Scientist: The target is a dienelactone hydrolase domain-containing protein from Autobranchia, possibly just one domain of it: MKKFTTMSGEKVTIKSENPKGDLPCIVFDELLAESDKGLVVIQEWWGMNKQIKEEAHDIGKMGNFVTIVPDLYRGKIATDHEEAGHLMSNLDWPGAVKDIRATILHLKSMGCKKVGSLGL

The starting binder is a nanobody: EVQLQASGGGLVQAGGSLRLSCAASRSLGDSVVFGWYRQAPGKQRELVASIFSFGYTNYPDSVKGRFAISRDNAENTVYLQMNSLKPEDTAVYYCNTLMPGRNRFWGQGTQVTVSS

Here is the predicted structure of the unmutated complex.
């Protein structure tokens, strides 16, 4: 059965060692390119908004990657600089590292043999 | 805002070569990825080469082995070397870049015509 890449990515929730609990993510899988390379696309201080999801999709298409965006703020999205600053300053960085590790492992479980990360 | 200017197009015989240039109006040190795209009349725009900030390059099968993308950060310029050109490579070629924070920027196109 042939699978086609969608324009809207797949929402997944994965287990993370972060005490804040399960990690919402979005995955873009470009199956037509038959790549076994994965890329974790890390949000900016705004959160997992429409822009980062569109960028992760574009990056996957341009480089033939399966991409994943971890929602490090777990649903919170900043709409101004003050809110963005507060969300970023309150981020538990050791927890965020565990979240990123969880997304790397998830991409490997999907069949990616090489996985990197990219901050935007 | 970054302005991109693609140049180097023209008319070439099949089997020939051309080198396209994409010059940026300012530094591209923060660029995530550059892409070269082409669009023939009546067809959708398609990616023909990309180069990422970490050095990874990607090409579709239709041009792999014939096209090579490179960048010169000192000159703020990205190149597309096109070898072994075929009539089906005839198109308007565009460059773009993805910058952090919001922004994909497109250059104006340059026409490549490959005669048989």
């Amino acid at each position: 059965m042939k699978k086609f890449t969608t324009m809207s990515g797949e929402k997944v929730t994965i287990k993370s060692e972060n005490p804040k609990g399960d990690l919402p993510c979005i995955v873009f899988d470009e199956l037509l390119a038959e790549s076994d390379k994965g890329l974790v696309v890390i949000q900016e201080w705004w959160g997992m908004n429409k822009q980062i999801k569109e960028e992760a999709h574009d990056i996957g298409k341009m480089g033939n990657f399966v991409t994943i965006v971890p929602d490090l703020y777990r649903g919170k999205i900043a709409t101004d600089h003050e809110e963005a600053g507060h969300l970023m300053s309150n981020l538990d960085w050791p927890g965020a590292v565990k979240d990123i590790r969880a997304t790397i492992l998830h991409l490997k479980s999907m069949g990616c043999k090489k996985v990197g990360s990219l901050g935007l | 805002e970054v302005q991109l200017q693609a140049s180097g197009g023209g008319l070439v015989q099949a089997g020939g070569s051309l080198r396209l240039s994409c010059a940026a109006s300012r530094s591209l040190g923060d660029s995530v990825v550059f892409g070269w795209y082409r669009q023939a009349p009546g067809k959708q725009r398609e990616l023909v080469a990309s180069i990422f900030s970490f050095g990874y390059t990607n090409y579709p099968d239709s041009v792999k082995g014939r096209f090579a993308i490179s960048r010169d950060n000192a000159e703020n310029t990205v190149y597309l070397q096109m070898n072994s050109l075929k009539p089906e490579d005839t198109a308007v070629y565009y460059c773009n870049t993805l910058m952090p924070g919001r922004n994909r920027f497109w250059g104006q196109g340059t026409q490549v015509t490959v005669s048989s």

Where does it sit?

Colleague: Against a helical stretch of the target that includes Q51, E55, D58, I59, M62 and G63, with K37, F65 and L120 also in contact. Numbering runs sequentially along each chain, without an antibody scheme. All the structures and outcomes here are computed, and none is measured. Each variant is compared with the template, the best design so far.

Scientist: What happens with S50I and Y56K together, in the binder's CDR2?

Colleague: S50 rests against the target's M62 and hydrogen-bonds to its backbone. Y56 lies against the target's K37, G63 and F65, with a hydrogen bond to the G63 backbone. Predicted binding is far weaker, and no reliable pose emerges. Losing a small hydroxyl side chain or an aromatic ring could each be responsible.

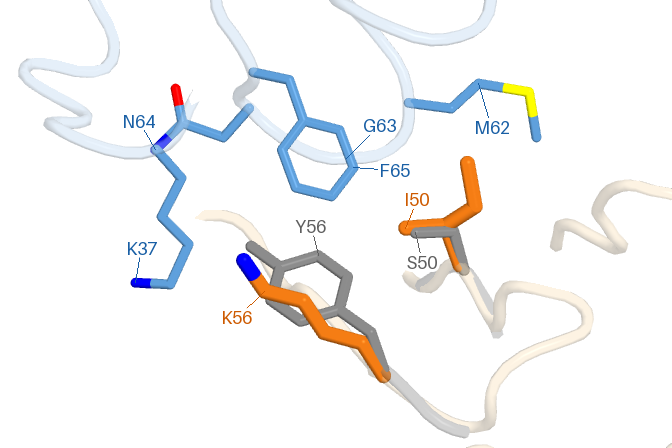
S50I and Y56K overlaid on the template's pose near K37, M62, G63 and F65, with old side chains gray, new ones orange and target residues blue. The close-ups each come from a single predicted structure, whose polar contacts are dashed; the text goes by what most predictions agree on, which may be fewer bonds.

Scientist: And F52E, in the same loop?

Colleague: F52 nestles among the target's I59, M62, G63 and F65. The substitution is predicted to be severely damaging, and the binder's placement becomes uncertain. A carboxylate probably pays heavily for leaving water to enter such a nonpolar patch.

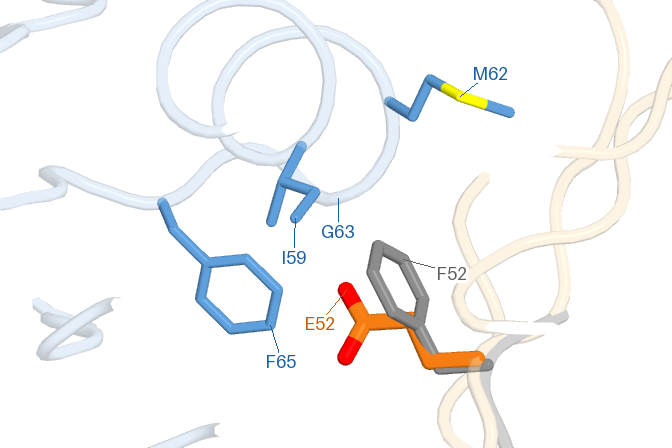
F52E overlaid on the template's pose, with the target's I59, M62, G63 and F65.

Scientist: What about N58D?

Colleague: This CDR2 asparagine hydrogen-bonds to the target's M62 backbone and touches G63. The change is expected to hurt. Aspartate keeps the G63 contact but loses the hydrogen bond, plausibly because it lacks the amide NH2 that can donate to a backbone carbonyl.

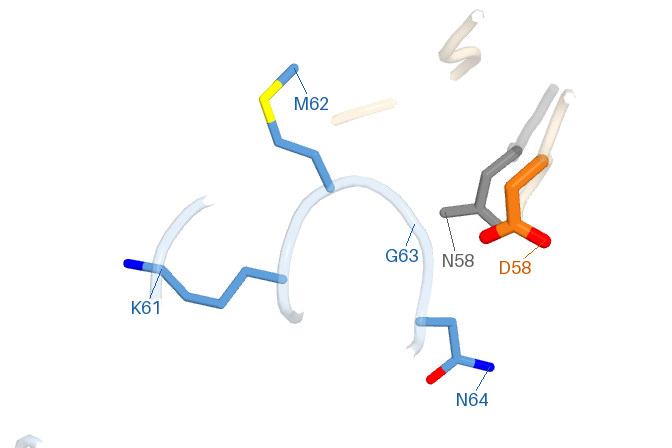
N58D beside the target's K61, M62, G63 and N64.

Scientist: Suppose S50R is combined with F52Y.

Colleague: Both original residues touch the target's M62, and F52 also covers I59, G63 and F65. The pair is predicted to impair binding greatly, leaving no trustworthy pose. Arginine may be too large for the serine's space, or the tyrosine hydroxyl may suit the patch poorly.

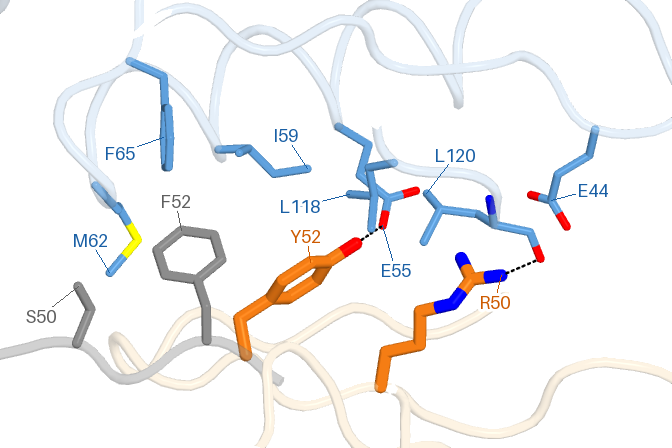
S50R and F52Y with the target's E55, I59, M62 and F65.

Scientist: How does G101Q fare, in CDR3?

Colleague: G101 only grazes the target's E44, Q51 and E55. The substitution is predicted to be tolerated, with no gain, so the template stays. Q101 makes a backbone hydrogen bond to the target's Q51, but a bond through the main chain need not owe anything to the new side chain.

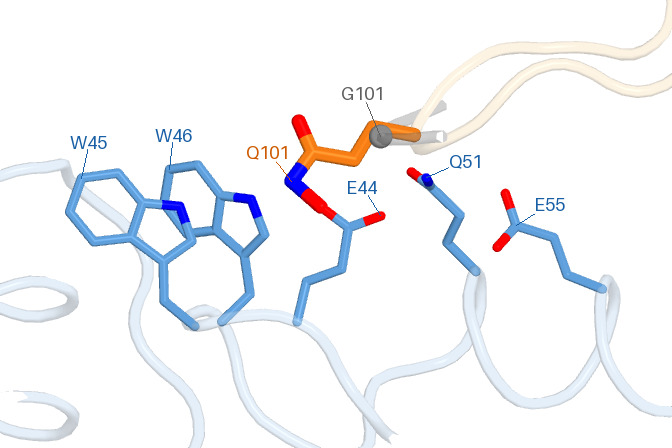
G101Q near the target's E44, Q51 and E55.

Scientist: And N103G, further along CDR3?

Colleague: N103 has no lasting contact with the target. The substitution is predicted to improve binding, and this variant becomes the template. Glycine makes no steady contact either, but the binder's P100 now meets the target's L120, while its V32 loses that contact. Glycine's backbone freedom may let the loop settle differently.

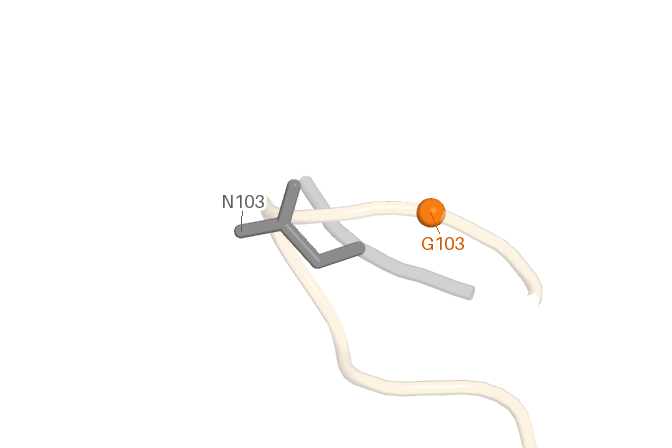
N103G, with no target residue near enough to draw.

Scientist: What about V33I with Y56Q?

Colleague: V33, in CDR1, leans on the target's M62, while Y56 spans K37, G63 and F65. Predicted binding is much weaker. I33 still touches M62, but the binder's Y37 and F52 no longer do. Q56 keeps only F65 and loses the backbone hydrogen bond. Crowding around the methionine and loss of the ring may both contribute.

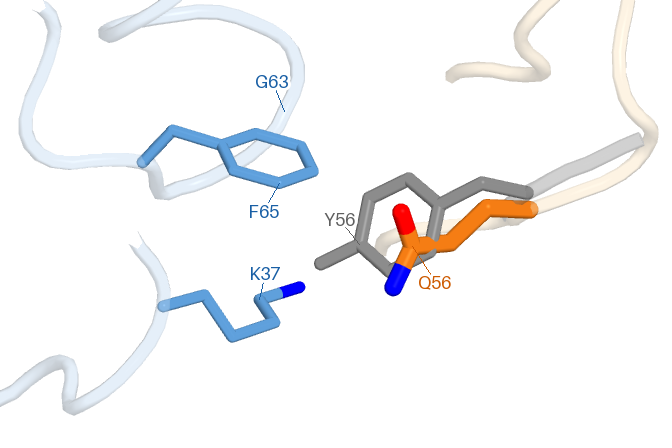
Y56Q with the target's K37, G63 and F65.

Scientist: Then what does Y56R do alone?

Colleague: It replaces the tyrosine that lies across the target's K37, G63 and F65, and it is expected to hurt badly. Arginine retains the G63 backbone hydrogen bond and touches K37 and F65, and the binder's F54 also picks up F65. However, it puts a positive charge close to K37. Repulsion may add to the cost of losing the flat ring, which all the replacements tried here lack.

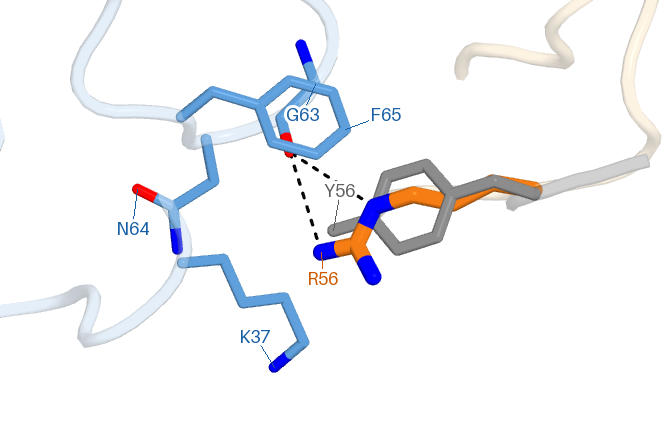
Y56R with the target's K37, G63, N64 and F65.

Scientist: And its neighbour, with T57L?

Colleague: T57 is in CDR2 but makes no steady target contact. The change is predicted to be neutral and is not kept. Leucine finds no partner either, so the extra nonpolar surface probably goes unused.

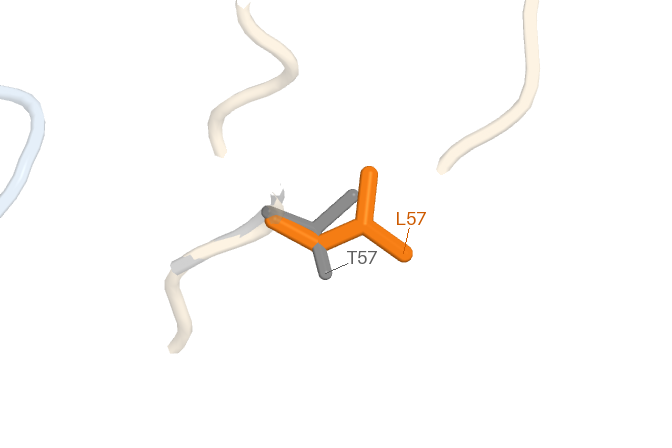
T57L, with no target residue within drawing range.

Scientist: What if S50R is paired with R102Y?

Colleague: S50 holds the target's M62 backbone, whereas R102 in CDR3 now just brushes Q51. The combination is predicted to be highly damaging, with no dependable pose. Every variant that enlarges the binder's position 50 fares this way, which suggests a tight space, though each also carries another substitution.

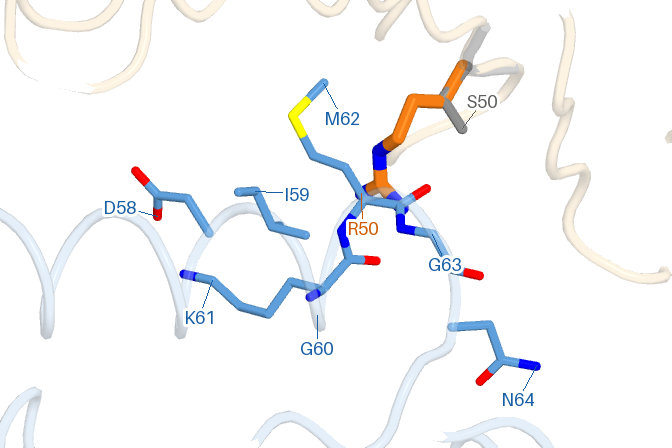
S50R overlaid on the template's pose, by the target's residues D58 through N64.

Scientist: How about F34S with R104L?

Colleague: F34 in CDR1 hardly touches the target's M62. R104 in CDR3 lies against the target's D58 and forms a salt bridge with it. Predicted binding is stronger, and both substitutions join N103G in the template. S34 remains at the fringe of M62, and L104 only skims D58 and M62. The binder's V32 gains contact with the target's I59 and L120, while its Y37 leaves M62. Better nonpolar seating may outweigh the salt bridge, but neither substitution can be credited alone.

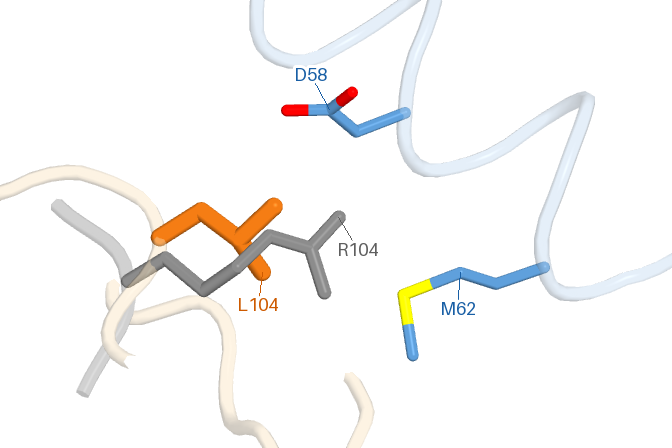
R104L beside the target's D58 and M62.

Scientist: What does R102F do?

Colleague: R102 makes only glancing contact with the target's Q51 and E55. Predicted binding is about the same, so arginine stays. Phenylalanine is just as peripheral, suggesting that the positive charge contributes little. That also points toward S50R as the trouble in its pairing with R102Y, although phenylalanine is not tyrosine.

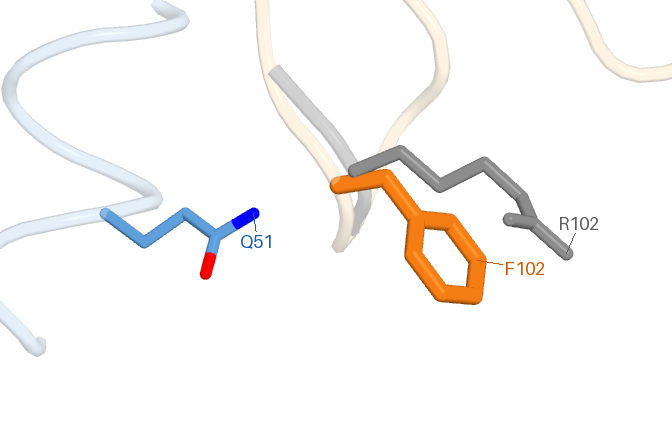
R102F near the target's Q51.

Scientist: And F54I together with L98Y?

Colleague: F54 in CDR2 rests on the target's L118, and L98 in CDR3 on E55 and I59. The pair is predicted to impair binding sharply. I54 scarcely reaches the target's S117 and L118, and Y98 gains a hydrogen bond to E55 but gives up I59. Elsewhere, the binder's V32 loses L118, S50 no longer nestles against M62, and Y56 loses its hydrogen bond to G63. The new polar contact apparently cannot repay this wider loosening, whichever substitution causes it.

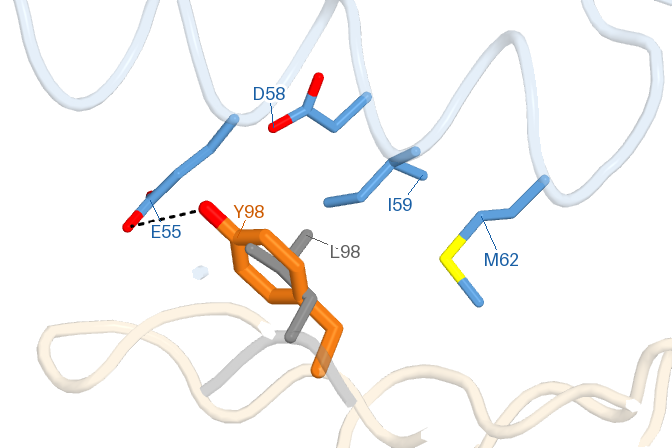
L98Y with the target's E55, D58, I59 and M62.

Scientist: What about F52L, which keeps that position nonpolar?

Colleague: The phenylalanine again starts among the target's I59, M62, G63 and F65. Leucine is expected to hurt, and of those partners it keeps only F65. The binder's Y56 comes away from G63 and hydrogen-bonds to K37 instead, its N96 reaches M62, and its V32 loses L118. Taken with F52E, this suggests the patch needs a broad ring as well as nonpolar character.

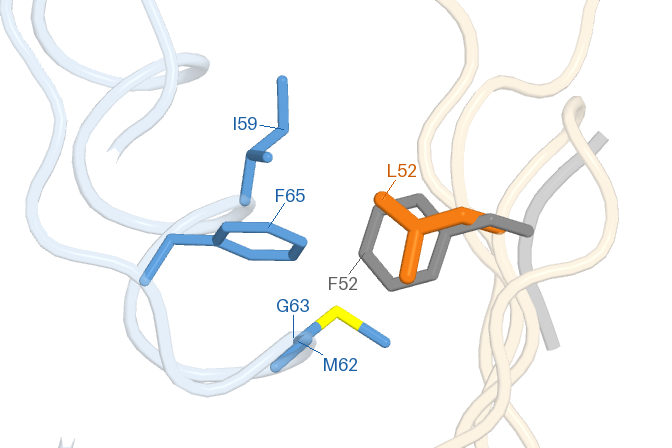
F52L with the target's I59, M62, G63 and F65.

Scientist: And V33L by itself?

Colleague: V33 sits against the target's M62. With leucine, predicted binding is weaker. L33 touches both I59 and M62, and the binder's Y37 regains M62, but V32 loses I59 and F52 loses M62. The larger side chain seems to displace its neighbours. F52 loses the same contact in the variant containing V33I.

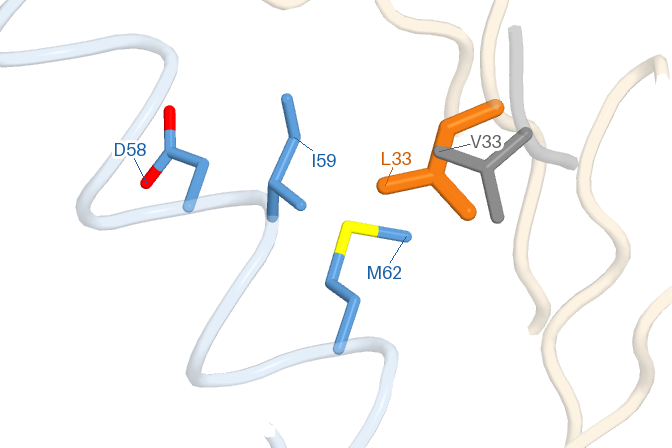
V33L with the target's D58, I59 and M62.

Scientist: What happens with S34A?

Colleague: S34 is at the very edge of the target's M62. The swap is predicted to make no real difference, and serine stays. Alanine touches M62 just as lightly, so the hydroxyl appears dispensable.

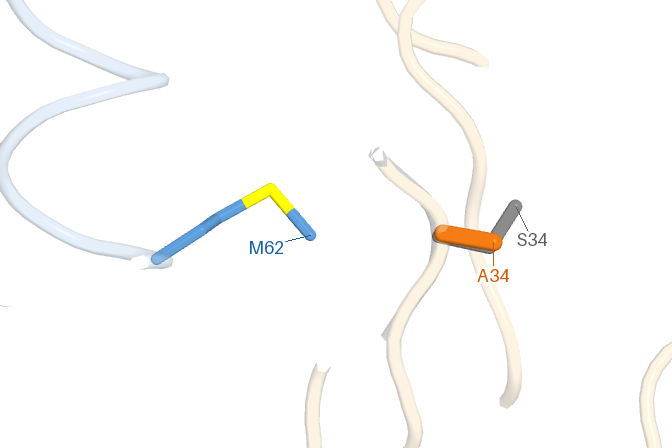
S34A near the target's M62.

Scientist: What if G103N restores the original asparagine?

Colleague: In this template, G103 faintly contacts the target's Q51 and E55. The reversal is predicted to impair binding. Asparagine has no stable partner, and the binder's P100 loses the target's L120 while V32 loses L118. This agrees with N103G and supports an indirect effect through loop shape.

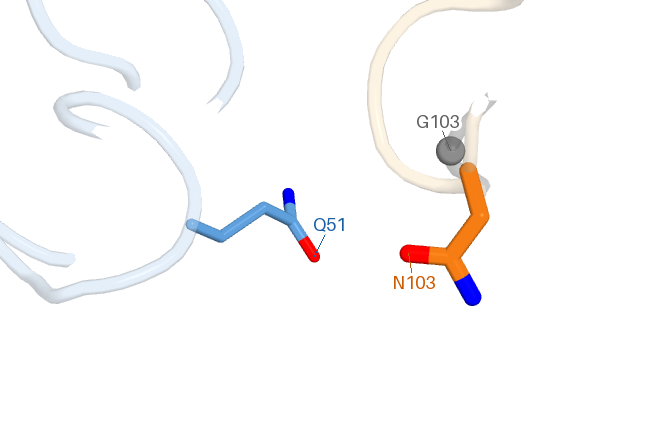
G103N near the target's Q51.

Scientist: And T57E?

Colleague: T57 still has no regular contact with the target. Predicted binding is essentially unchanged, and the template stands. Glutamate engages nothing, just as leucine does, so this side chain probably faces solvent.

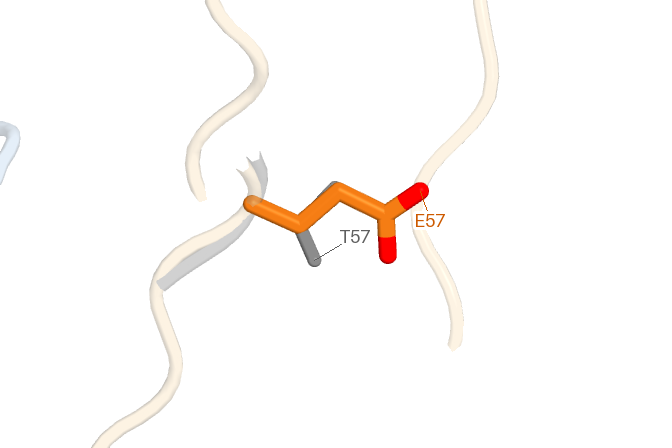
T57E, with no target residue close enough to show.

Scientist: Which design comes out best overall?

Colleague: The one carrying F34S, N103G and R104L. Its predicted binding is far stronger than the starting nanobody's, and its interface is modelled with confidence. Its sequence is: EVQLQASGGGLVQAGGSLRLSCAASRSLGDSVVSGWYRQAPGKQRELVASIFSFGYTNYPDSVKGRFAISRDNAENTVYLQMNSLKPEDTAVYYCNTLMPGRGLFWGQGTQVTVSS

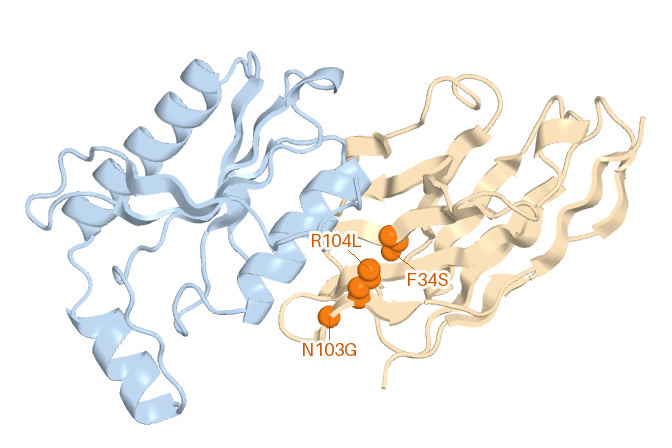
The whole final complex, with the target pale blue, the binder pale orange and side chains that differ from the start as orange spheres.

Scientist: So what does this target want from a binder?

Colleague: The predictions favor a close nonpolar fit around the target's I59, M62 and F65, edged by backbone hydrogen bonds. CDR2 supplies the core: phenylalanine at 52, tyrosine at 56 reaching the G63 backbone, and asparagine at 58 bonding to the M62 backbone. A small serine at 50 also bonds there, though it is never changed alone. The binder's compact V33 and framework L47 flank the methionine.

Around that core, the binder's V32, F54, L98 and P100 offer nonpolar surface to the target's I59, L118 and L120, while the backbone of its G101 bonds to Q51 and E55. Glycine is favored at 103. Serine at 34 and leucine at 104 are favored as a pair, even without the salt bridge to the target's D58. Positions 57, 101 and 102 accept the single substitutions tried, as does 34 with alanine.

The predictions argue against negative charge at the binder's 52 or 58, positive charge at 56 beside the target's K37, loss of the ring at 52 or 56, and extra bulk at 33 and probably 50. They give little reason to add a contact that unseats this core.